Nanobody substitutions against a Shewanella GCN5-related N-acetyltransferase

A phenylalanine on a strand is the only aromatic residue in this site on the Shewanella GCN5-related N-acetyltransferase. The rest is largely aliphatic and small polar side chains. All structures and binding outcomes here come from computational predictions, not measurements.

Target: MANNLEKYTSATQTLCASFTLENAYISPLITADIAALKAIGMHPDIWRFARFPKETTDAFDCYLKRVLSEPNSLLFTIRCGSTHKAIGFTRLKNINLAEKRAEIGTWLTGEYQGKKLNRYIKQQVLKVGFNILQLDEIYCYVTENNQPSIKSLLAFGFQIDANKQRLSPTQKGLLEIPQHYIFITAAQFNSLNKP

Starting nanobody: QVQLVESVGGLVQPGDSLRLSCAASGPTFRLYSMAWFRQVPGKEREFVSHIIQDGRTKYADSVEGRFTISRDSAKRTVYLQMNTLAPEDTAAYYCAAVLNFSIIFEKPEQFTSWGQGTLVTVSS

Co-folded model of the target and the binder:
């Protein structure tokens, strides 16, 4: 019958079709979520959008094991609001409470479901960082050739600090690629949430 | 950073029970997971138990069934209930914390905050 990937894809498609973007939420990633997240990460469509090598199914498993075991990192499962099933994950990493800074990490979602889901989930992660962790700044590094990600972050309200650009090592040891430092402050985030 | 202070340990006899507590301070306590380690002089720190925010726990084989880890988020405190103590349980006991709420950790280098330790002696 349908294999695990086909079964998971069908369930994920039904799930995403049945909710509004405002219904999706984050919750602490727990061990019970891992199998569902691996199934999402092994799906061929997800591999087309991932930023890591996809030569084997073990690549996502190694990635997941590494991020799960990182200290000063909070991982969140993204859930459908109506069914509560896992449809992706996201994280805050390199959390530095002394400097009041953290990095918003790469995440795996069914991004086929659209850019509005990414915006809503971004807001929830930023609330954890700014309201619960009481951070001053949340940032990420984005390679300059990833213009869709840069434009999405700027449209959300992030800004570039040109003085903090860095070079990223390439995957194959070719040319190092410049990465923009893109950030948002607590004050900027609060003004977006009005009052 | 979370700051950790263990209760006073003690001198007990084999078969006795003892309860250790670890008070945590700082605004982000509920995002940390908490553990107990122990150390005999001249040896590496040994995993005893870990509890994460959703209540899942793990114990070292040497203490499973005798020791119980628990947490009280309102009091910002983690407990180690030690029953049926034996001389081999004699050690300095350390409370530890890590800012990660997803999985169980067992290695000391995976924890980023530590208490000063408290001595438990089980005399023969």
């Amino acid at each position: 019958m349908a294999n695990n990937l086909e079964k998971y894809t069908s369930a994920t498609q039904t799930l995403c079709a049945s909710f509004t973007l405002e219904n999706a939420y984050i919750s602490p990633l727990i061990t019970a979520d891992i199998a569902a997240l691996k199934a999402i990460g092994m799906h061929p469509d997800i591999w087309r959008f991932a930023r890591f090598p996809k030569e084997t199914t073990d690549a996502f498993d190694c990635y997941l094991k590494r991020v799960l075991s990182e200290p000063n990192s909070l991982l969140f499962t993204i859930r459908c609001g109506s069914t509560h099933k896992a449809i992706g994950f996201t994280r805050l990493k390199n959390i530095n409470l002394a400097e009041k800074r953290a990095e918003i990490g790469t995440w795996l979602t069914g991004e086929y479901q659209g850019k509005k889901l990414n915006r809503y989930i971004k807001q929830q992660v930023l609330k954890v960082g700014f309201n619960i962790l009481q951070l001053d700044e949340i940032y990420c590094y984005v390679t300059e050739n990833n213009q869709p990600s840069i434009k999405s972050l700027l449209a959300f309200g992030f800004q570039i600090d040109a003085n903090k650009q860095r070079l990223s090592p390439t995957q194959k040891g070719l040319l190092e690629i410049p990465q923009h430092y893109i950030f948002i402050t607590a004050a900027q985030f609060n003004s977006l949430n009005k009052p | 950073q979370v700051q950790l202070v263990e209760s006073v340990g003690g001198l007990v006899q084999p078969g006795d029970s003892l309860r250790l507590s670890c008070a945590a301070s700082g605004p982000t306590f509920r995002l940390y997971s908490m553990a107990w380690f122990r150390q005999v002089p001249g040896k590496e720190r040994e995993f005893v138990s870990h509890i994460i925010q959703d209540g899942r726990t793990k114990y070292a084989d040497s203490v499973e069934g005798r020791f119980t880890i628990s947490r009280d988020s309102a009091k910002r405190t983690v407990y180690l209930q030690m029953n049926t103590l034996a001389p081999e349980d004699t050690a300095a006991y350390y409370c530890a914390a890590v800012l990660n709420f997803s999985i169980i950790f067992e290695k000391p280098e995976q924890f980023t905050s530590w208490g000063q330790g408290t001595l438990v002696t089980v005399s023969s």

Numbering is sequential along each chain, not by an antibody scheme. Initially, the binder's CDR3 packs Phe101 against target Pro28, Leu74, Leu75 and Phe76, with CDR1 near target Leu133 and CDR2 near target Thr31. Each step alters the incumbent, the best design so far, and all substitutions are in the binder.

Step 1. Tyr32Arg + Leu99Pro + Asn100Met gives a large predicted loss, with no reliable pose. In CDR3, Leu99 pairs its backbone with target Asn72 and Ser73, and Asn100 hydrogen-bonds to the backbone of target Leu68 and Glu70. Proline lacks a backbone NH and methionine lacks the amide, so both may hurt. CDR1's Tyr32 only grazes target Leu97.

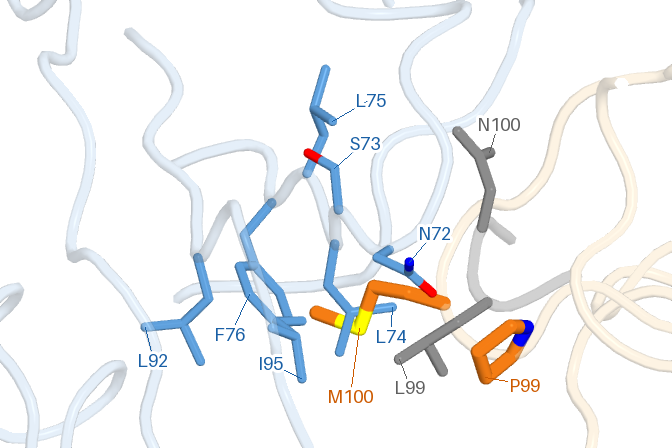
Asn100Met and Leu99Pro on the earlier pose near target Asn72, Ser73 and Leu74, with old side chains gray, new ones orange and target residues blue. These views use one predicted model apiece and draw its polar contacts as dashes; a bond that most other predictions lack is treated as absent in the text.

Step 2. Arg30Leu + Ile103Leu + Phe105Leu + Thr112Gln is computed to be strongly unfavorable and leaves placement uncertain. The incumbent's Ile103 and Phe105 both rest on target Ser69, and Ile103 also on Leu68, so leucines may fit that helix poorly. Arg30 and Thr112 make little or no contact.

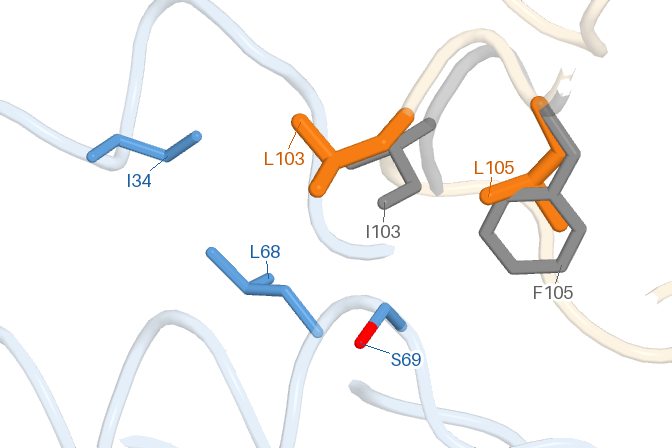
Ile103Leu and Phe105Leu beside target Ile34, Leu68 and Ser69.

Step 3. For Thr28Trp + Leu99Glu + Phe101Leu + Ser102Thr, the predicted effect is sharply negative, and no dependable pose emerges. Glutamate brings charge to where Leu99 meets target Leu74 and Ile95, while leucine shrinks the side chain facing target Phe76. Either could be costly, as could tryptophan's bulk by target Leu133.

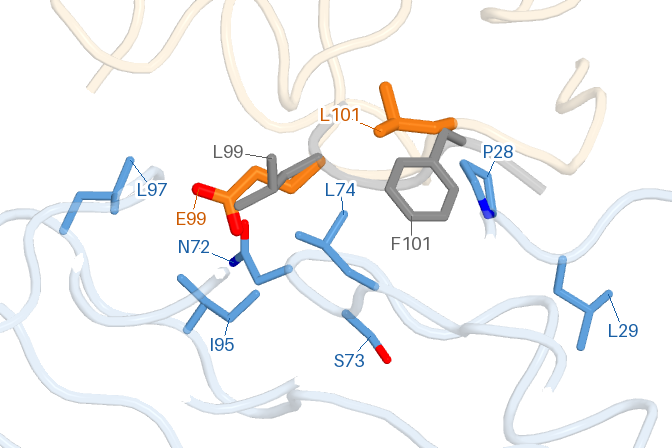
Leu99Glu and Phe101Leu on the earlier pose near target Pro28, Leu74 and Ile95.

Step 4. Ser102Tyr is expected to be a much weaker binder. Ser102 touches target Leu29 and hydrogen-bonds to its backbone. The far longer tyrosine may be unable to keep that arrangement, but there is no trustworthy pose to check.

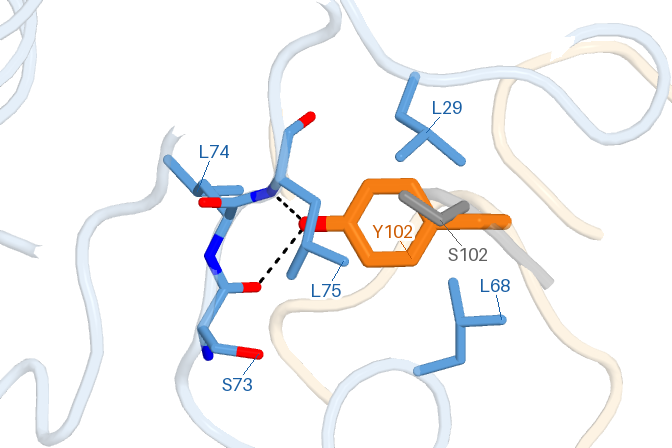
Ser102Tyr near target Leu29, Leu68 and Leu75.

Step 5. Thr28Pro + Tyr32Phe + Gln53Ser + Ser102Thr gives a predicted gain and becomes the incumbent. Thr102 retains serine's contacts with target Leu29. In CDR1, position 28 shifts from target Leu133 to Ile132, and binder Pro27 now packs against target Leu97. Phe32 and Ser53 make no lasting contact. Leu99 loses its backbone pairing and Asn100 its bond to target Glu70, so better nonpolar packing may be compensating. No single substitution can be credited.

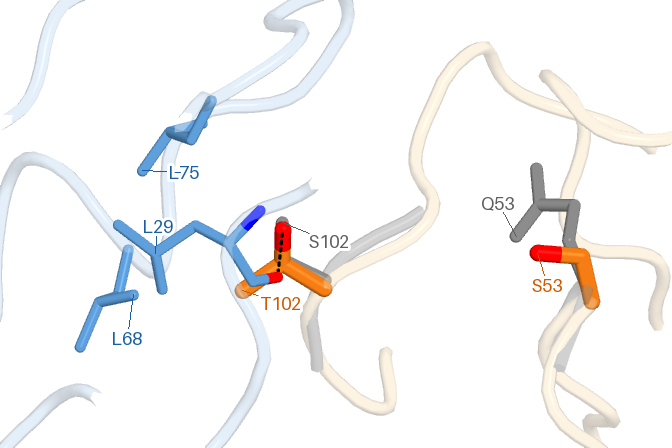
Ser102Thr and Gln53Ser, with target Leu29, Leu68 and Leu75.

Step 6. Leu99Met is computed to be unfavorable. Leucine here contacts target Ile95 and Leu97. Methionine adds Leu74 and Leu133, and the backbone pairing returns, along with Asn100's hydrogen bonds. These richer contacts do not explain the loss.

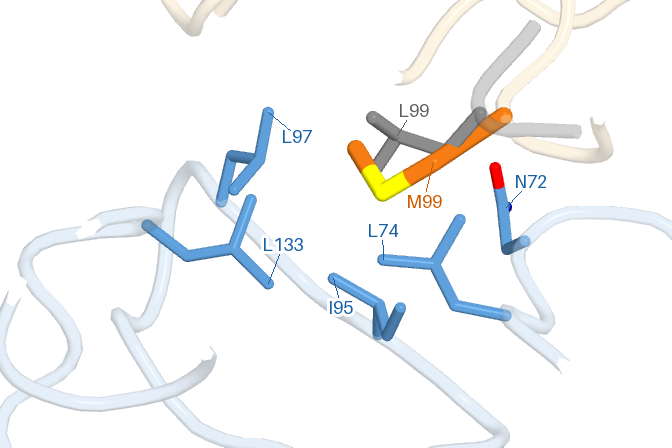
Leu99Met among target Leu74, Ile95, Leu97 and Leu133.

Step 7. Thr102Tyr brings a large predicted loss and no credible pose. As in step 4, a small hydroxyl residue bonded to the backbone of target Leu29 gives way to a ring, which these surroundings apparently do not accommodate.

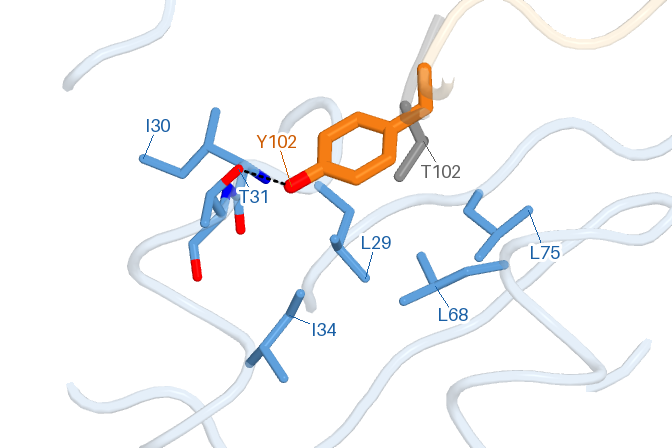
Thr102Tyr near target Leu29, Thr31 and Leu68.

Step 8. Phe32Tyr + Thr102Ser + Phe105Leu + Phe111Leu has a strongly negative predicted effect, with the pose unresolved. Ser102 was able to bond to target Leu29 earlier, and Phe32 and Phe111 have no stable target contacts. Phe105Leu removes the ring from target Ser69, and Phe111Leu might disturb CDR3's own fold, but the cause is not isolated.

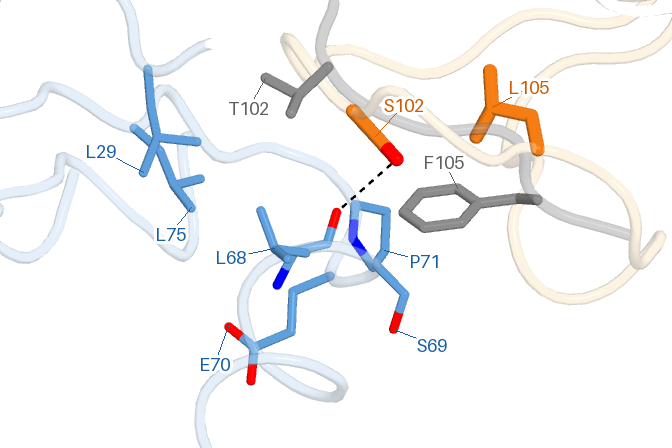
Thr102Ser and Phe105Leu near target Leu29, Leu68 and Ser69.

Step 9. Arg30Gly + Asn100Arg + Phe105Trp + Thr112Asp is expected to be a far weaker binder and cannot be placed reliably. The incumbent's Thr112 hydrogen-bonds to target Asn72, Asn100 brushes Ser73 and Leu74, and Phe105 lies on Ser69. New charge and bulk along this stretch may be hard to fit.

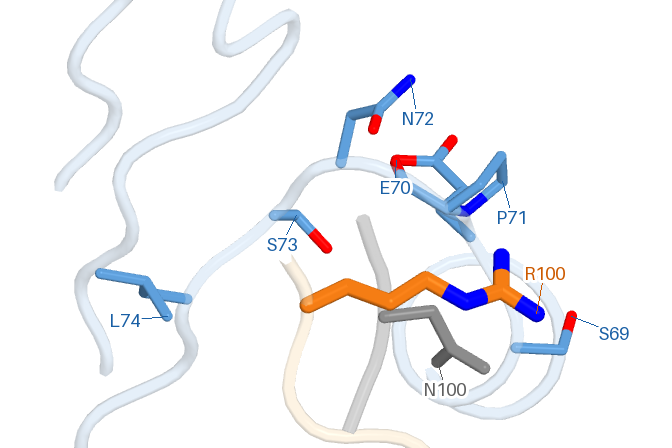
Asn100Arg beside the target segment from Ser69 to Leu74.

Step 10. Asp54Glu + Thr102Tyr + Phe105Ser is computed to be favorable and is carried forward. In CDR2, Asp54 only skims target Ile30, whereas Glu54 packs against Ile30 and Thr31 and hydrogen-bonds to Thr31's side chain and backbone. Tyr102 trades target Leu29 for a hydrogen bond to Thr31 and packing on Thr31 and Leu68. Ser105 gives up target Ser69, binder Arg56 settles against Thr31, and Leu99 regains its backbone pairing. Tyrosine alone was a predicted loss, so its fit seems to depend on one or both companions.

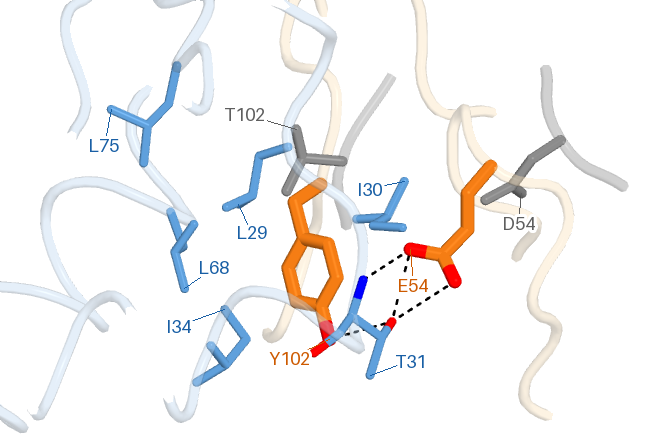
Thr102Tyr and Asp54Glu around target Ile30, Thr31 and Leu68.

Step 11. The predicted effect of Glu54Asp is heavily negative. Aspartate has the same charge but is a methylene shorter, and it only grazes target Ile30. Position 54, Arg56 and Tyr102 all lose target Thr31, with Tyr102 moving to Leu29 and Ile30. Glutamate's reach appears to hold this cluster together.

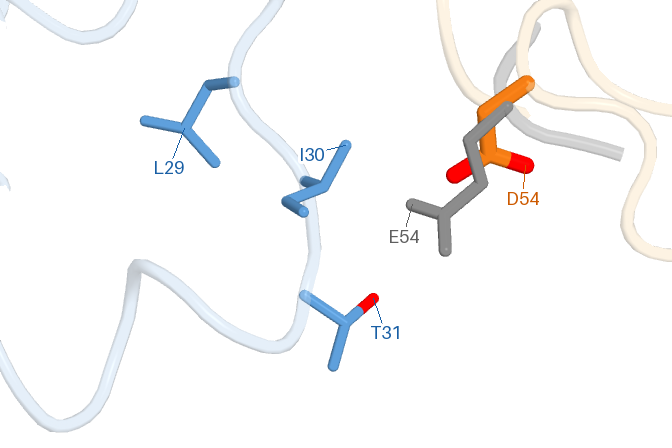
Glu54Asp next to target Leu29, Ile30 and Thr31.

Step 12. Glu54Ser + Val98Ile + Leu99Arg + Tyr102Arg produces a large predicted loss, without a convincing pose. Serine is probably too short for target Thr31, and the arginines bring charge to where Leu99 meets target Leu74 and Ile95 and Tyr102 meets Leu68. Ile98 also adds bulk by target Pro71.

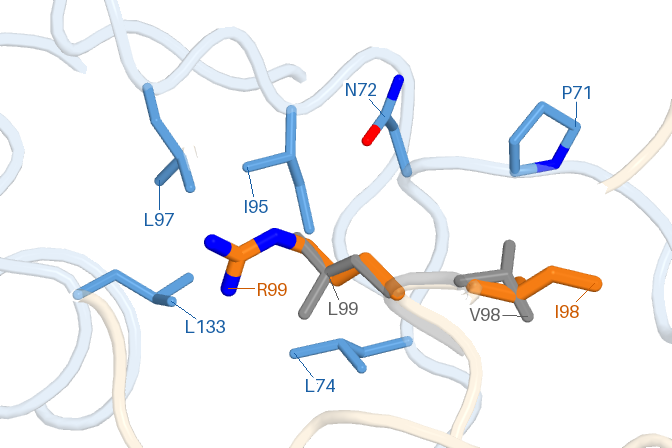
Leu99Arg and Val98Ile on the earlier pose near target Pro71, Leu74 and Ile95.

Step 13. Pro28Val + Tyr102Gln + Ile103Trp is computed to be very unfavorable, and placement is again uncertain. It removes the proline from target Ile132 and the ring from target Thr31 and Leu68. Tryptophan may also crowd Leu68, which Ile103 only just reaches.

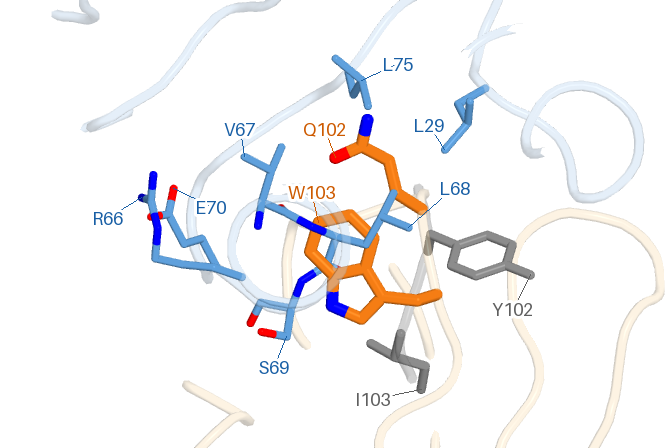
Tyr102Gln and Ile103Trp on the earlier pose near target Leu29, Leu68 and Ser69.

Step 14. With Tyr102Phe, the predicted effect is essentially neutral, so tyrosine stays. Phenylalanine loses the hydrogen bond to target Thr31 but packs against Leu29, Ile30, Thr31 and Leu68. The ring seems to matter more than the hydroxyl.

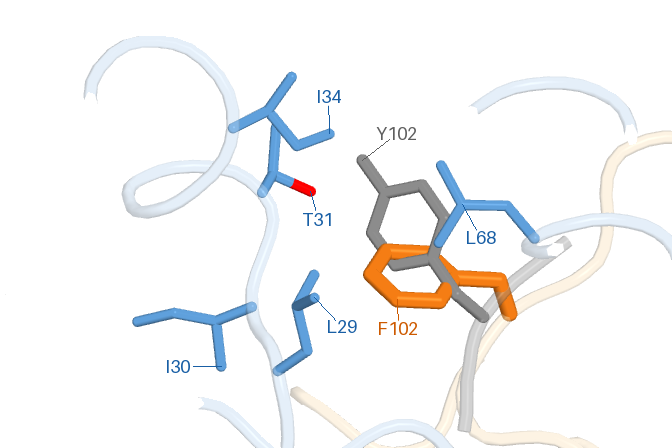
Tyr102Phe among target Leu29, Ile30, Thr31 and Leu68.

Step 15. Phe32Tyr gives a predicted gain and is kept. Phe32 has no persistent target contact, and the restored tyrosine only brushes target Leu97, too little to explain the improvement.

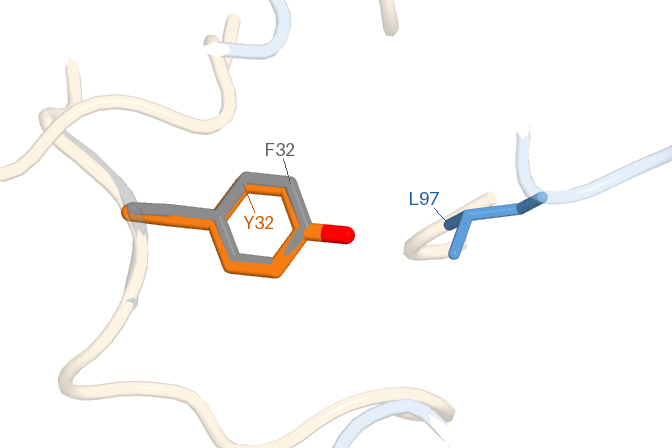
Phe32Tyr near target Leu97.

The best design overall is the one from step 15, carrying Thr28Pro + Gln53Ser + Asp54Glu + Ser102Tyr + Phe105Ser relative to the start. It is expected to be a much stronger binder than the starting nanobody, though confidence in its interface is only moderate.

Final nanobody: QVQLVESVGGLVQPGDSLRLSCAASGPPFRLYSMAWFRQVPGKEREFVSHIISEGRTKYADSVEGRFTISRDSAKRTVYLQMNTLAPEDTAAYYCAAVLNFYIISEKPEQFTSWGQGTLVTVSS

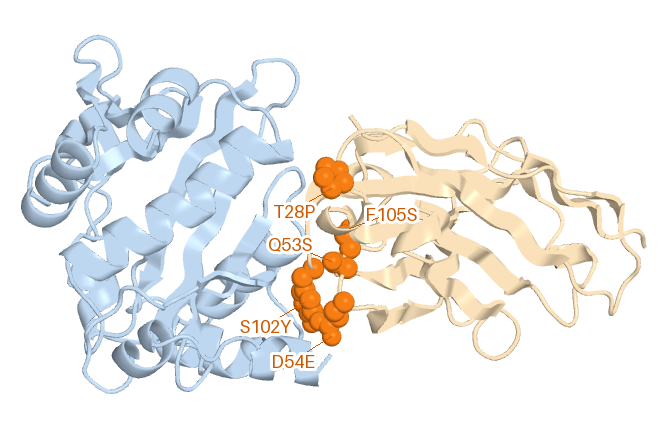
The final complex, with the target pale blue, the binder pale orange and side chains that differ from the start as orange spheres.

The predictions favor a largely hydrophobic CDR3 with a polar anchor in CDR2. Binder Phe101 covers target Pro28 and Leu74 to Phe76, though it is never varied alone. Leu99 packs against target Leu74 and Ile95 and pairs its backbone with Asn72 and Ser73, while Val98 rests on target Pro71 and Asn100 bonds to the backbone of Glu70. The anchor is binder Glu54, long enough to hydrogen-bond to target Thr31, with Arg56 alongside. With Glu54 and Ser105 present, position 102 suits an aromatic ring against target Thr31 and Leu68. In CDR1, Tyr32 is preferred to phenylalanine.

The computed results argue against shortening Glu54, putting methionine at 99, or introducing Tyr102 on its own. Charge or proline at 99 also looks risky, although that evidence comes only from combined substitutions.